A helical minibinder against a bacterial MmcQ-like protein

A protein surface that mixes nonpolar and charged groups poses two problems: a partner must shield the greasy parts from water while leaving polar groups with something to bond to. The site considered here, on a bacterial MmcQ-like protein, combines a loop containing phenylalanine and proline with neighboring helices and strands that carry charges of both signs. All structures and binding outcomes below come from computed models of the complex, and none is measured.

Target sequence: MDFLSTQKYILNKHQAKEMFPSGPDMAVYKVCHKMFATLTAEGGVPRVSLKCDPDLALQLREQYPAVRPGFQMNKKHWNTIILDGSVPSAQIQRMIDHSYQLIVDNLPTADRDRLLAAKP

Starting binder, 90 residues: MSEEEREEEEDERERREAREQNRYWIRELARKFLKALDAGDEKRARKLARKIKRFIIRTRDPELFRFAVEFLERKDPRKAEVFKKLVKEV

Here is the predicted structure of the unmutated complex.
């Protein structure tokens, strides 16, 4: 997946919002004010950072050389994926879904209920 | 204040912060573009113009293009025309 297709998939998550707090080259994605993804294009190859269950994070790093400990994030709970084509698009999409769901599952009940009620 | 009104205020604040962040970065990139033109560094100026264009597209905010042009026009109208020409060619 390239930068734009990854961005589109992330923004298709319900109520996902994009901002650029650290620079025009680093997008941050939040749901209910909580970060679930970052996406950068510095150095020509996009990188996406995603929250992950710690055990699954270790398994994915072992399976894919392009999956690294989270860059500038909690390395136990975050992975960074180098989008160099070696990780299948379907796997990247599953990792995005996983990160989003982890954040949503840990929202306060009122915020989660509000999120679900906001569906069109 | 109802819970719905509080949520609407928080969402609006977040949108405003995102817009202000985007404008901040446009100004920073535009200043670098002007500096590159002053230094005669045409390759860097072209790269910066492309970066501004790509950033505006990523934000999906057409008002940012107008903001970038207006900012550049206030600084140097001739260099603003150079910018507009470069982003149309890319």
């Amino acid at each position: 997946m390239d930068f734009l297709s990854t961005q589109k998939y992330i923004l298709n998550k319900h109520q996902a919002k994009e901002m650029f707090p650290s620079g025009p080259d680093m997008a941050v994605y939040k749901v209910c004010h909580k970060m679930f993804a970052t996406l950068t294009a510095e150095g020509g190859v996009p990188r996406v950072s995603l929250k992950c269950d710690p055990d699954l994070a270790l398994q994915l790093r072992e399976q894919y050389p392009a999956v690294r400990p989270g860059f500038q994030m909690n390395k136990k709970h975050w992975n960074t994926i180098i989008l160099d084509g070696s990780v299948p698009s379907a796997q990247i999409q599953r990792m995005i879904d996983h990160s989003y769901q982890l954040i949503v599952d840990n929202l306060p009940t009122a915020d989660r209920d509000r999120l679900l009620a906001a569906k069109p | 204040m109802s819970e719905e009104e509080r949520e609407e205020e928080e969402d609006e604040r977040e949108r405003r912060e995102a817009r202000e962040q985007n404008r901040y970065w446009i100004r920073e990139l535009a200043r670098k573009f002007l500096k590159a033109l002053d230094a005669g560094d045409e390759k860097r100026a072209r790269k910066l113009a492309r970066k501004i264009k790509r950033f505006i597209i990523r934000t999906r905010d057409p008002e940012l293009f107008r903001f970038a042009v207006e900012f550049l026009e206030r600084k140097d109208p001739r260099k603003a025309e150079v910018f507009k020409k470069l982003v149309k060619e890319v």

The binder initially presents two helices. Trp25 and Leu29 on the first, with Phe55 and Thr59 on the second, meet the target loop running from Phe20 to Pro24. Each round tests a variant against the reference, the best design so far.

Round 1 introduces E10D, and the prediction is that it leaves binding about unchanged. The binder's Glu10 only grazes target His33, as does the shorter aspartate. Keeping the charge at so light a contact apparently alters little, and the starting design remains the reference.

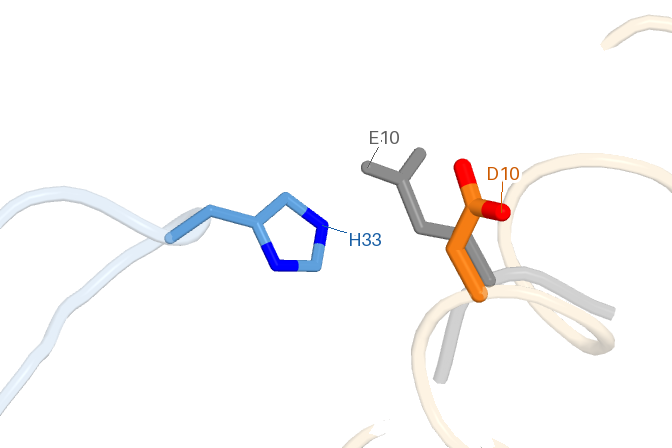
E10D beside target His33, with the old side chain in gray, the new one in orange and target residues in blue. These views use one predicted model apiece and draw its polar contacts as dashes; only those that persist from model to model count as bonds in the text.

What I57L does to predicted binding in round 2 is essentially nothing. Neither isomer makes steady contact with the target. The backbone hydrogen bond from neighboring Arg58 to target Gln7 disappears without evident cost, and the substitution is not kept.

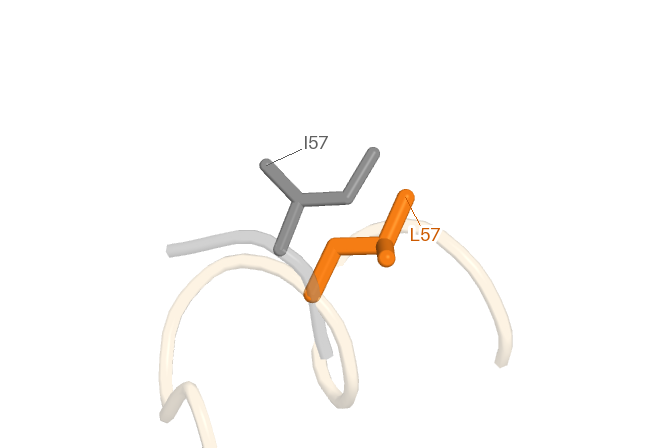
I57L, with no target residue close enough to be drawn.

For W25R+F55L in round 3, the computed verdict is a setback. In the reference, Trp25 hydrogen-bonds to the backbone of target Phe20 and lies against Ser22, Gly23 and Pro24, while Phe55 contacts Phe20 and Pro24. The variant has no reliable placement. Losing two aromatic surfaces is a plausible cause, but their shares cannot be separated here, and both residues stay.

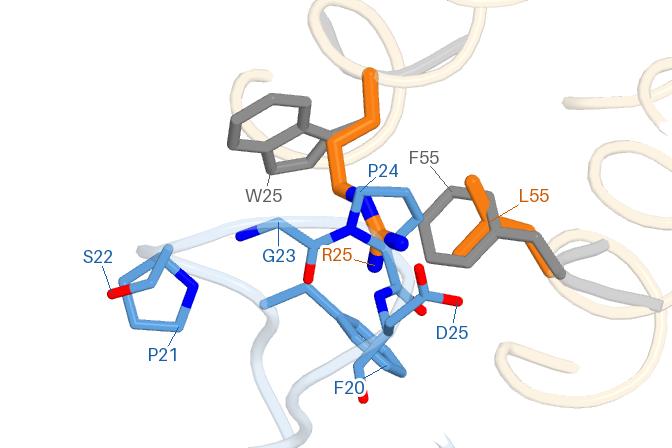
W25R+F55L laid onto the earlier pose, with target residues Phe20 through Asp25.

In the E7A+R54F variant of round 4, modeled recognition of the target is improved. Ala7 still rests against target Arg114, although the glutamate's salt bridge is gone. Position 54 has no steady target contact as either arginine or phenylalanine. The contacts do not explain the gain, and neither substitution can claim it alone. Both enter the reference.

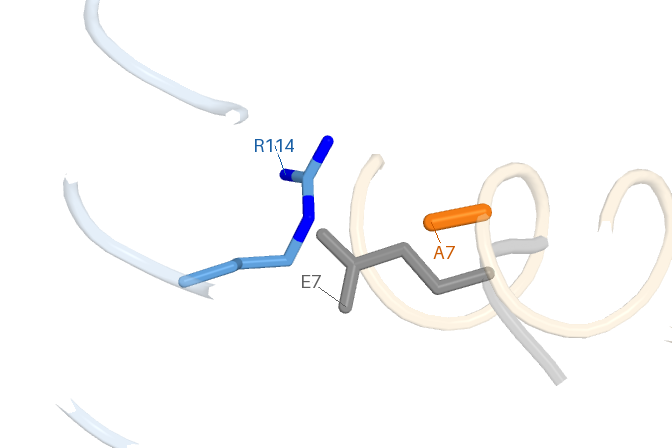
E7A beside target Arg114.

Bearing F55N in round 5, the binder is predicted to bind far less strongly. The phenyl ring that lay against target Phe20 and Pro24 becomes a small polar amide, and no dependable pose emerges. Asparagine is probably a poor cover for these nonpolar rings, so Phe55 is retained.

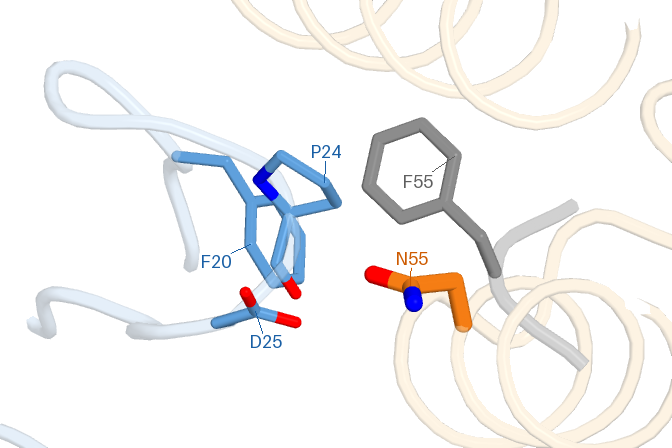
F55N with target Phe20, Pro24 and Asp25.

Under W25L in round 6, computed affinity moves sharply downward. Leucine is hydrophobic, but it has neither the indole NH that can donate a hydrogen bond to the target's Phe20 backbone nor a broad face to spread over Ser22, Gly23 and Pro24. Either loss could underlie the now uncertain docking. Trp25 stays.

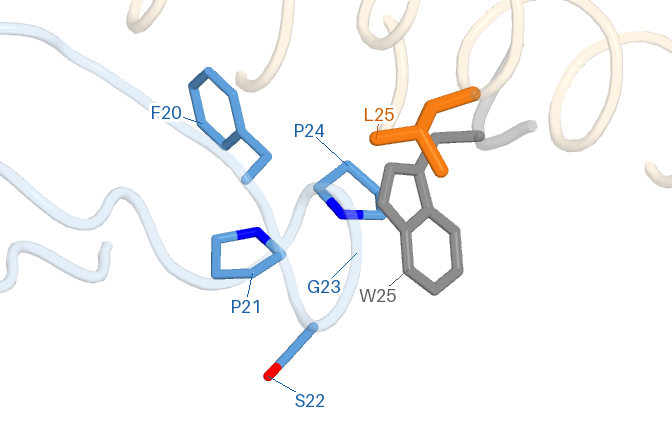
W25L with target residues Phe20 through Pro24.

Round 7 brings D11E, which is expected to weaken binding. In the current reference, Asp11 hydrogen-bonds to target His33; glutamate instead just brushes target Lys17. The binder's Glu14 and Ala18 also lose their packing against target Met19. One extra methylene seems to misplace the carboxylate and disturb the fit along the first helix, and aspartate is kept.

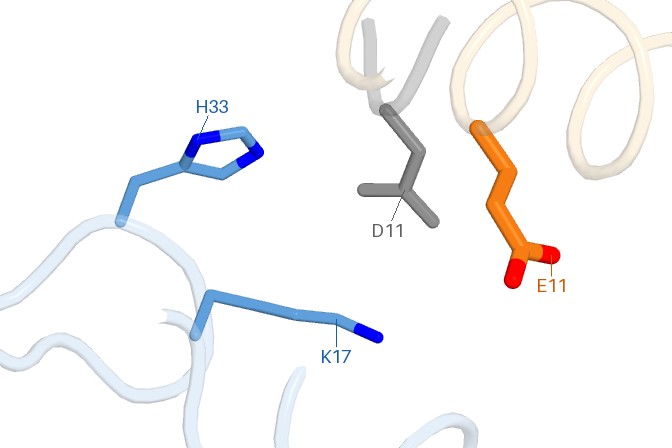
D11E with target Lys17 and His33.

The effect of F55M in round 8 is a large reduction in predicted binding. Methionine preserves nonpolar character, yet the complex can no longer be modeled with confidence. A flexible chain apparently cannot replace a rigid ring against target Phe20 and Pro24, and the reference stands.

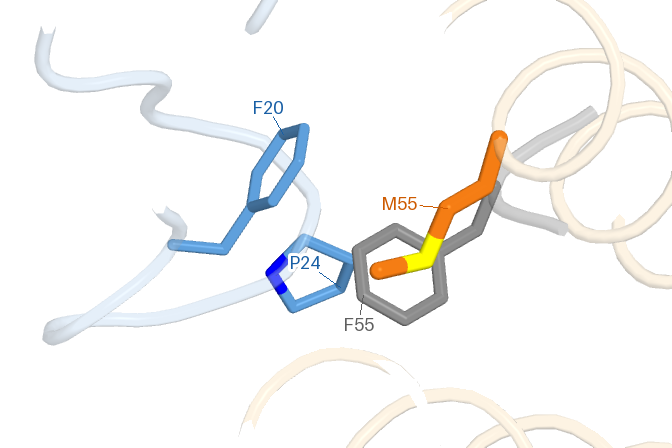
F55M with target Phe20 and Pro24.

Round 9, F55A, amounts to a major setback in the prediction. A methyl group offers little of the surface that phenylalanine presented to target Phe20 and Pro24, and the binder's position is again unresolved. Since alanine adds neither polarity nor bulk, the missing ring is the likely cause. The variant is dropped.

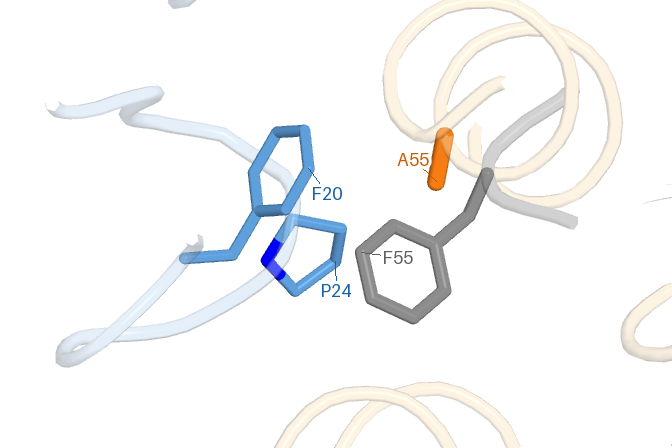
F55A with target Phe20 and Pro24.

With A18S in round 10, predicted recognition is better than in the reference. The binder's Ala18 packs against target Met19, whereas serine only skims target Glu18 and Met19. A small hydroxyl may suit this partly polar spot, but no new hydrogen bond appears to account for the gain. Ser18 is carried forward.

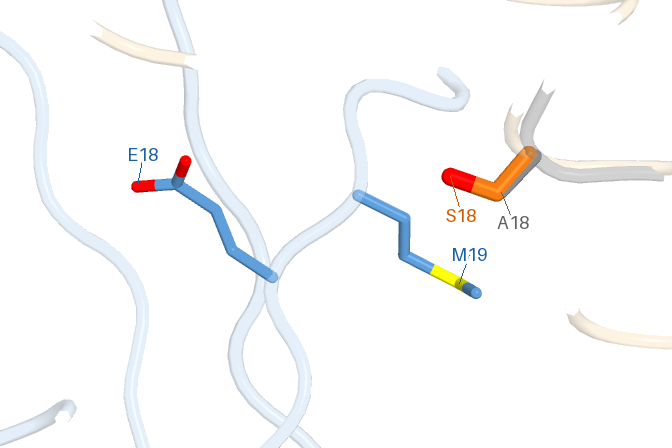
A18S with target Glu18 and Met19.

Carrying F55K in round 11, the binder is expected to hold the target much more weakly. Lysine brings a charged, flexible chain to where the ring met target Phe20 and Pro24, and no convincing complex results. Burying a charge would be costly, though the uncharged replacements suggest that losing the ring is damaging enough. Phe55 remains.

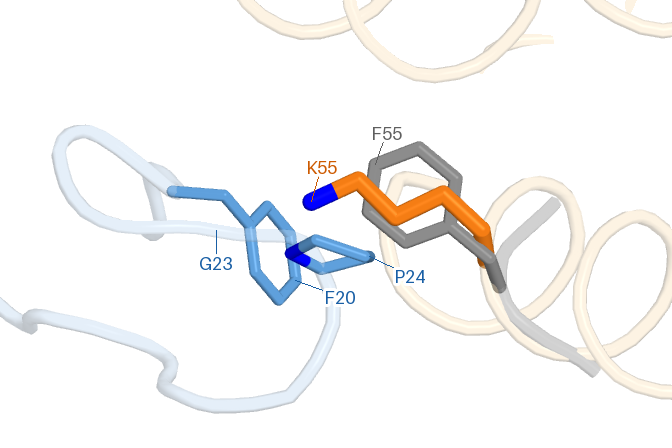
F55K laid onto the earlier pose, with target Phe20, Gly23 and Pro24.

Under R58I in round 12, modeled affinity rises. Isoleucine keeps the arginine's packing against target Phe3 and Phe20 and its backbone hydrogen bond to Gln7, while giving up a hydrogen bond to the Pro24 backbone. Elsewhere, the binder's Phe54 reaches target Phe3, its Gln21 gains packing and a backbone hydrogen bond at target Phe20, and its Asp11 loses the bond to His33. A compact hydrocarbon probably suits the two target phenylalanines better than a long charged chain. Ile58 joins the reference.

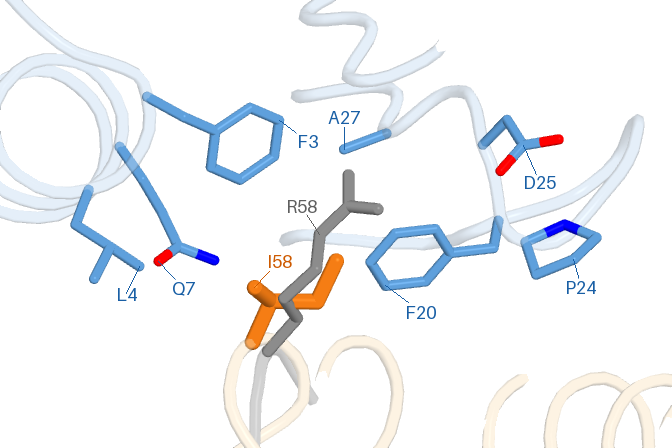
R58I with target residues including Phe3, Gln7, Phe20 and Pro24.

In round 13, R60Y is predicted to strengthen binding. Arg60, in a binder loop, forms a salt bridge with target Glu18. Tyrosine instead hydrogen-bonds to Gln7 and packs against Gln7 and Leu11 on a target helix. This combination of ring surface and polar bonding may outweigh the ion pair, even though the binder's Gln21 loses its contacts with target Phe20 and its Phe54 loses one with Ala41. Tyr60 is adopted.

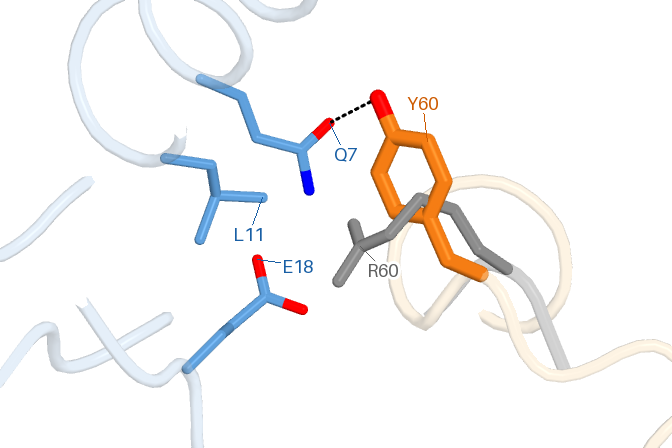
R60Y with target Gln7, Leu11 and Glu18.

What E17L+D38E does in round 14 is improve computed binding. The binder's Glu17 had no steady target contact, and leucine makes only a glancing one with target Met19. Position 38 lacks steady contact before and after. The binder's Glu14, however, gains a salt bridge to target Lys30. That may contribute, but the benefit cannot be assigned to either substitution, and both are kept.

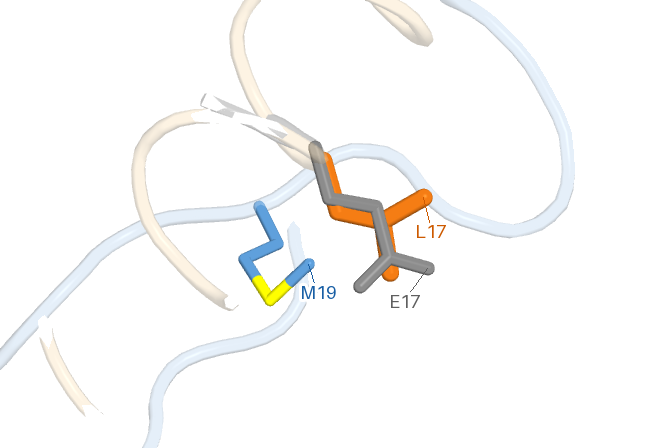
E17L beside target Met19.

The modeled result for N22L+T59N in round 15 is a severe setback. In the reference, the binder's Asn22 lightly touches target Phe20 and its Thr59 packs against it; the variant finds no trustworthy pose. Leucine might crowd that residue, or asparagine might cover it poorly, and the paired change cannot distinguish these possibilities. Neither is retained.

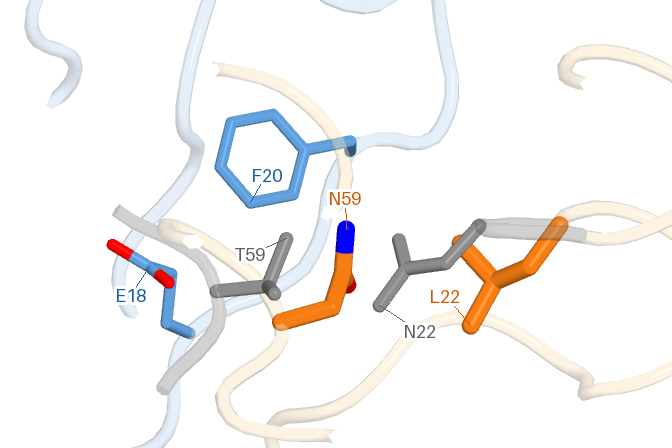
N22L+T59N laid onto the earlier pose, with target Glu18 and Phe20.

In the D11E+F55I variant of round 16, predicted recognition is far poorer. The reference has Asp11 once more bonded to target His33 and Phe55 against Phe20 and Pro24, while the variant's placement is uncertain. D11E was unfavorable alone, as was every single replacement of Phe55, so both may contribute. The pair is discarded.

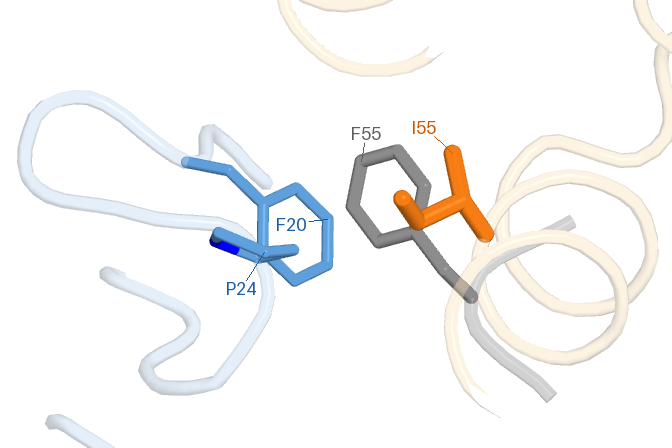
F55I laid onto the earlier pose, with target Phe20 and Pro24.

The best design overall is the reference from round 14, carrying E7A+E17L+A18S+D38E+R54F+R58I+R60Y. It is predicted to bind far better than the starting design, and its interface is modeled with confidence.

Final binder: MSEEERAEEEDERERRLSREQNRYWIRELARKFLKALEAGDEKRARKLARKIKFFIIITYDPELFRFAVEFLERKDPRKAEVFKKLVKEV

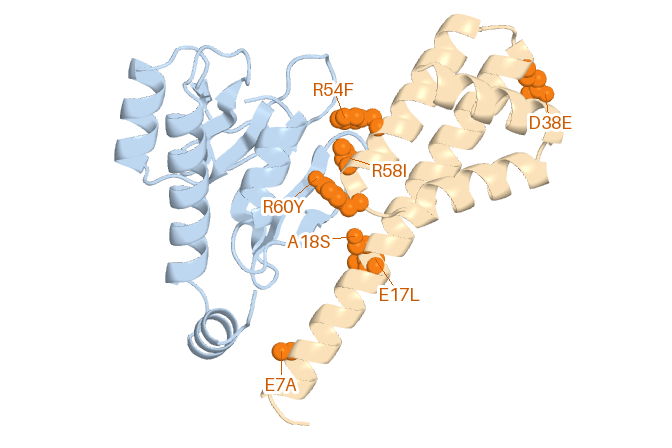
The final complex, with the target pale blue, the binder pale orange and side chains that differ from the start as orange spheres.

The predictions favor, above all, two aromatic binder residues on the target's Phe20 to Pro24 loop: tryptophan at 25 for its flat face and backbone hydrogen bond, and phenylalanine at 55 against Phe20 and Pro24. The binder's Leu29 and Thr59 extend this packing. Beside the core, the models prefer isoleucine at 58 against target Phe3 and Phe20, with Phe54 also meeting Phe3, and tyrosine at 60 against target Gln7.

Around it, the favored design places a short carboxylate at 11 for target His33, serine at 18 beside Met19, and Glu14 and Lys51 in salt bridges with target Lys30 and Asp25, respectively. Not every salt bridge needs preserving, since two disappear in rounds that improve predicted binding. The changes to avoid are replacing either core aromatic, even with another hydrophobic residue, lengthening Asp11, and combining leucine at 22 with asparagine at 59.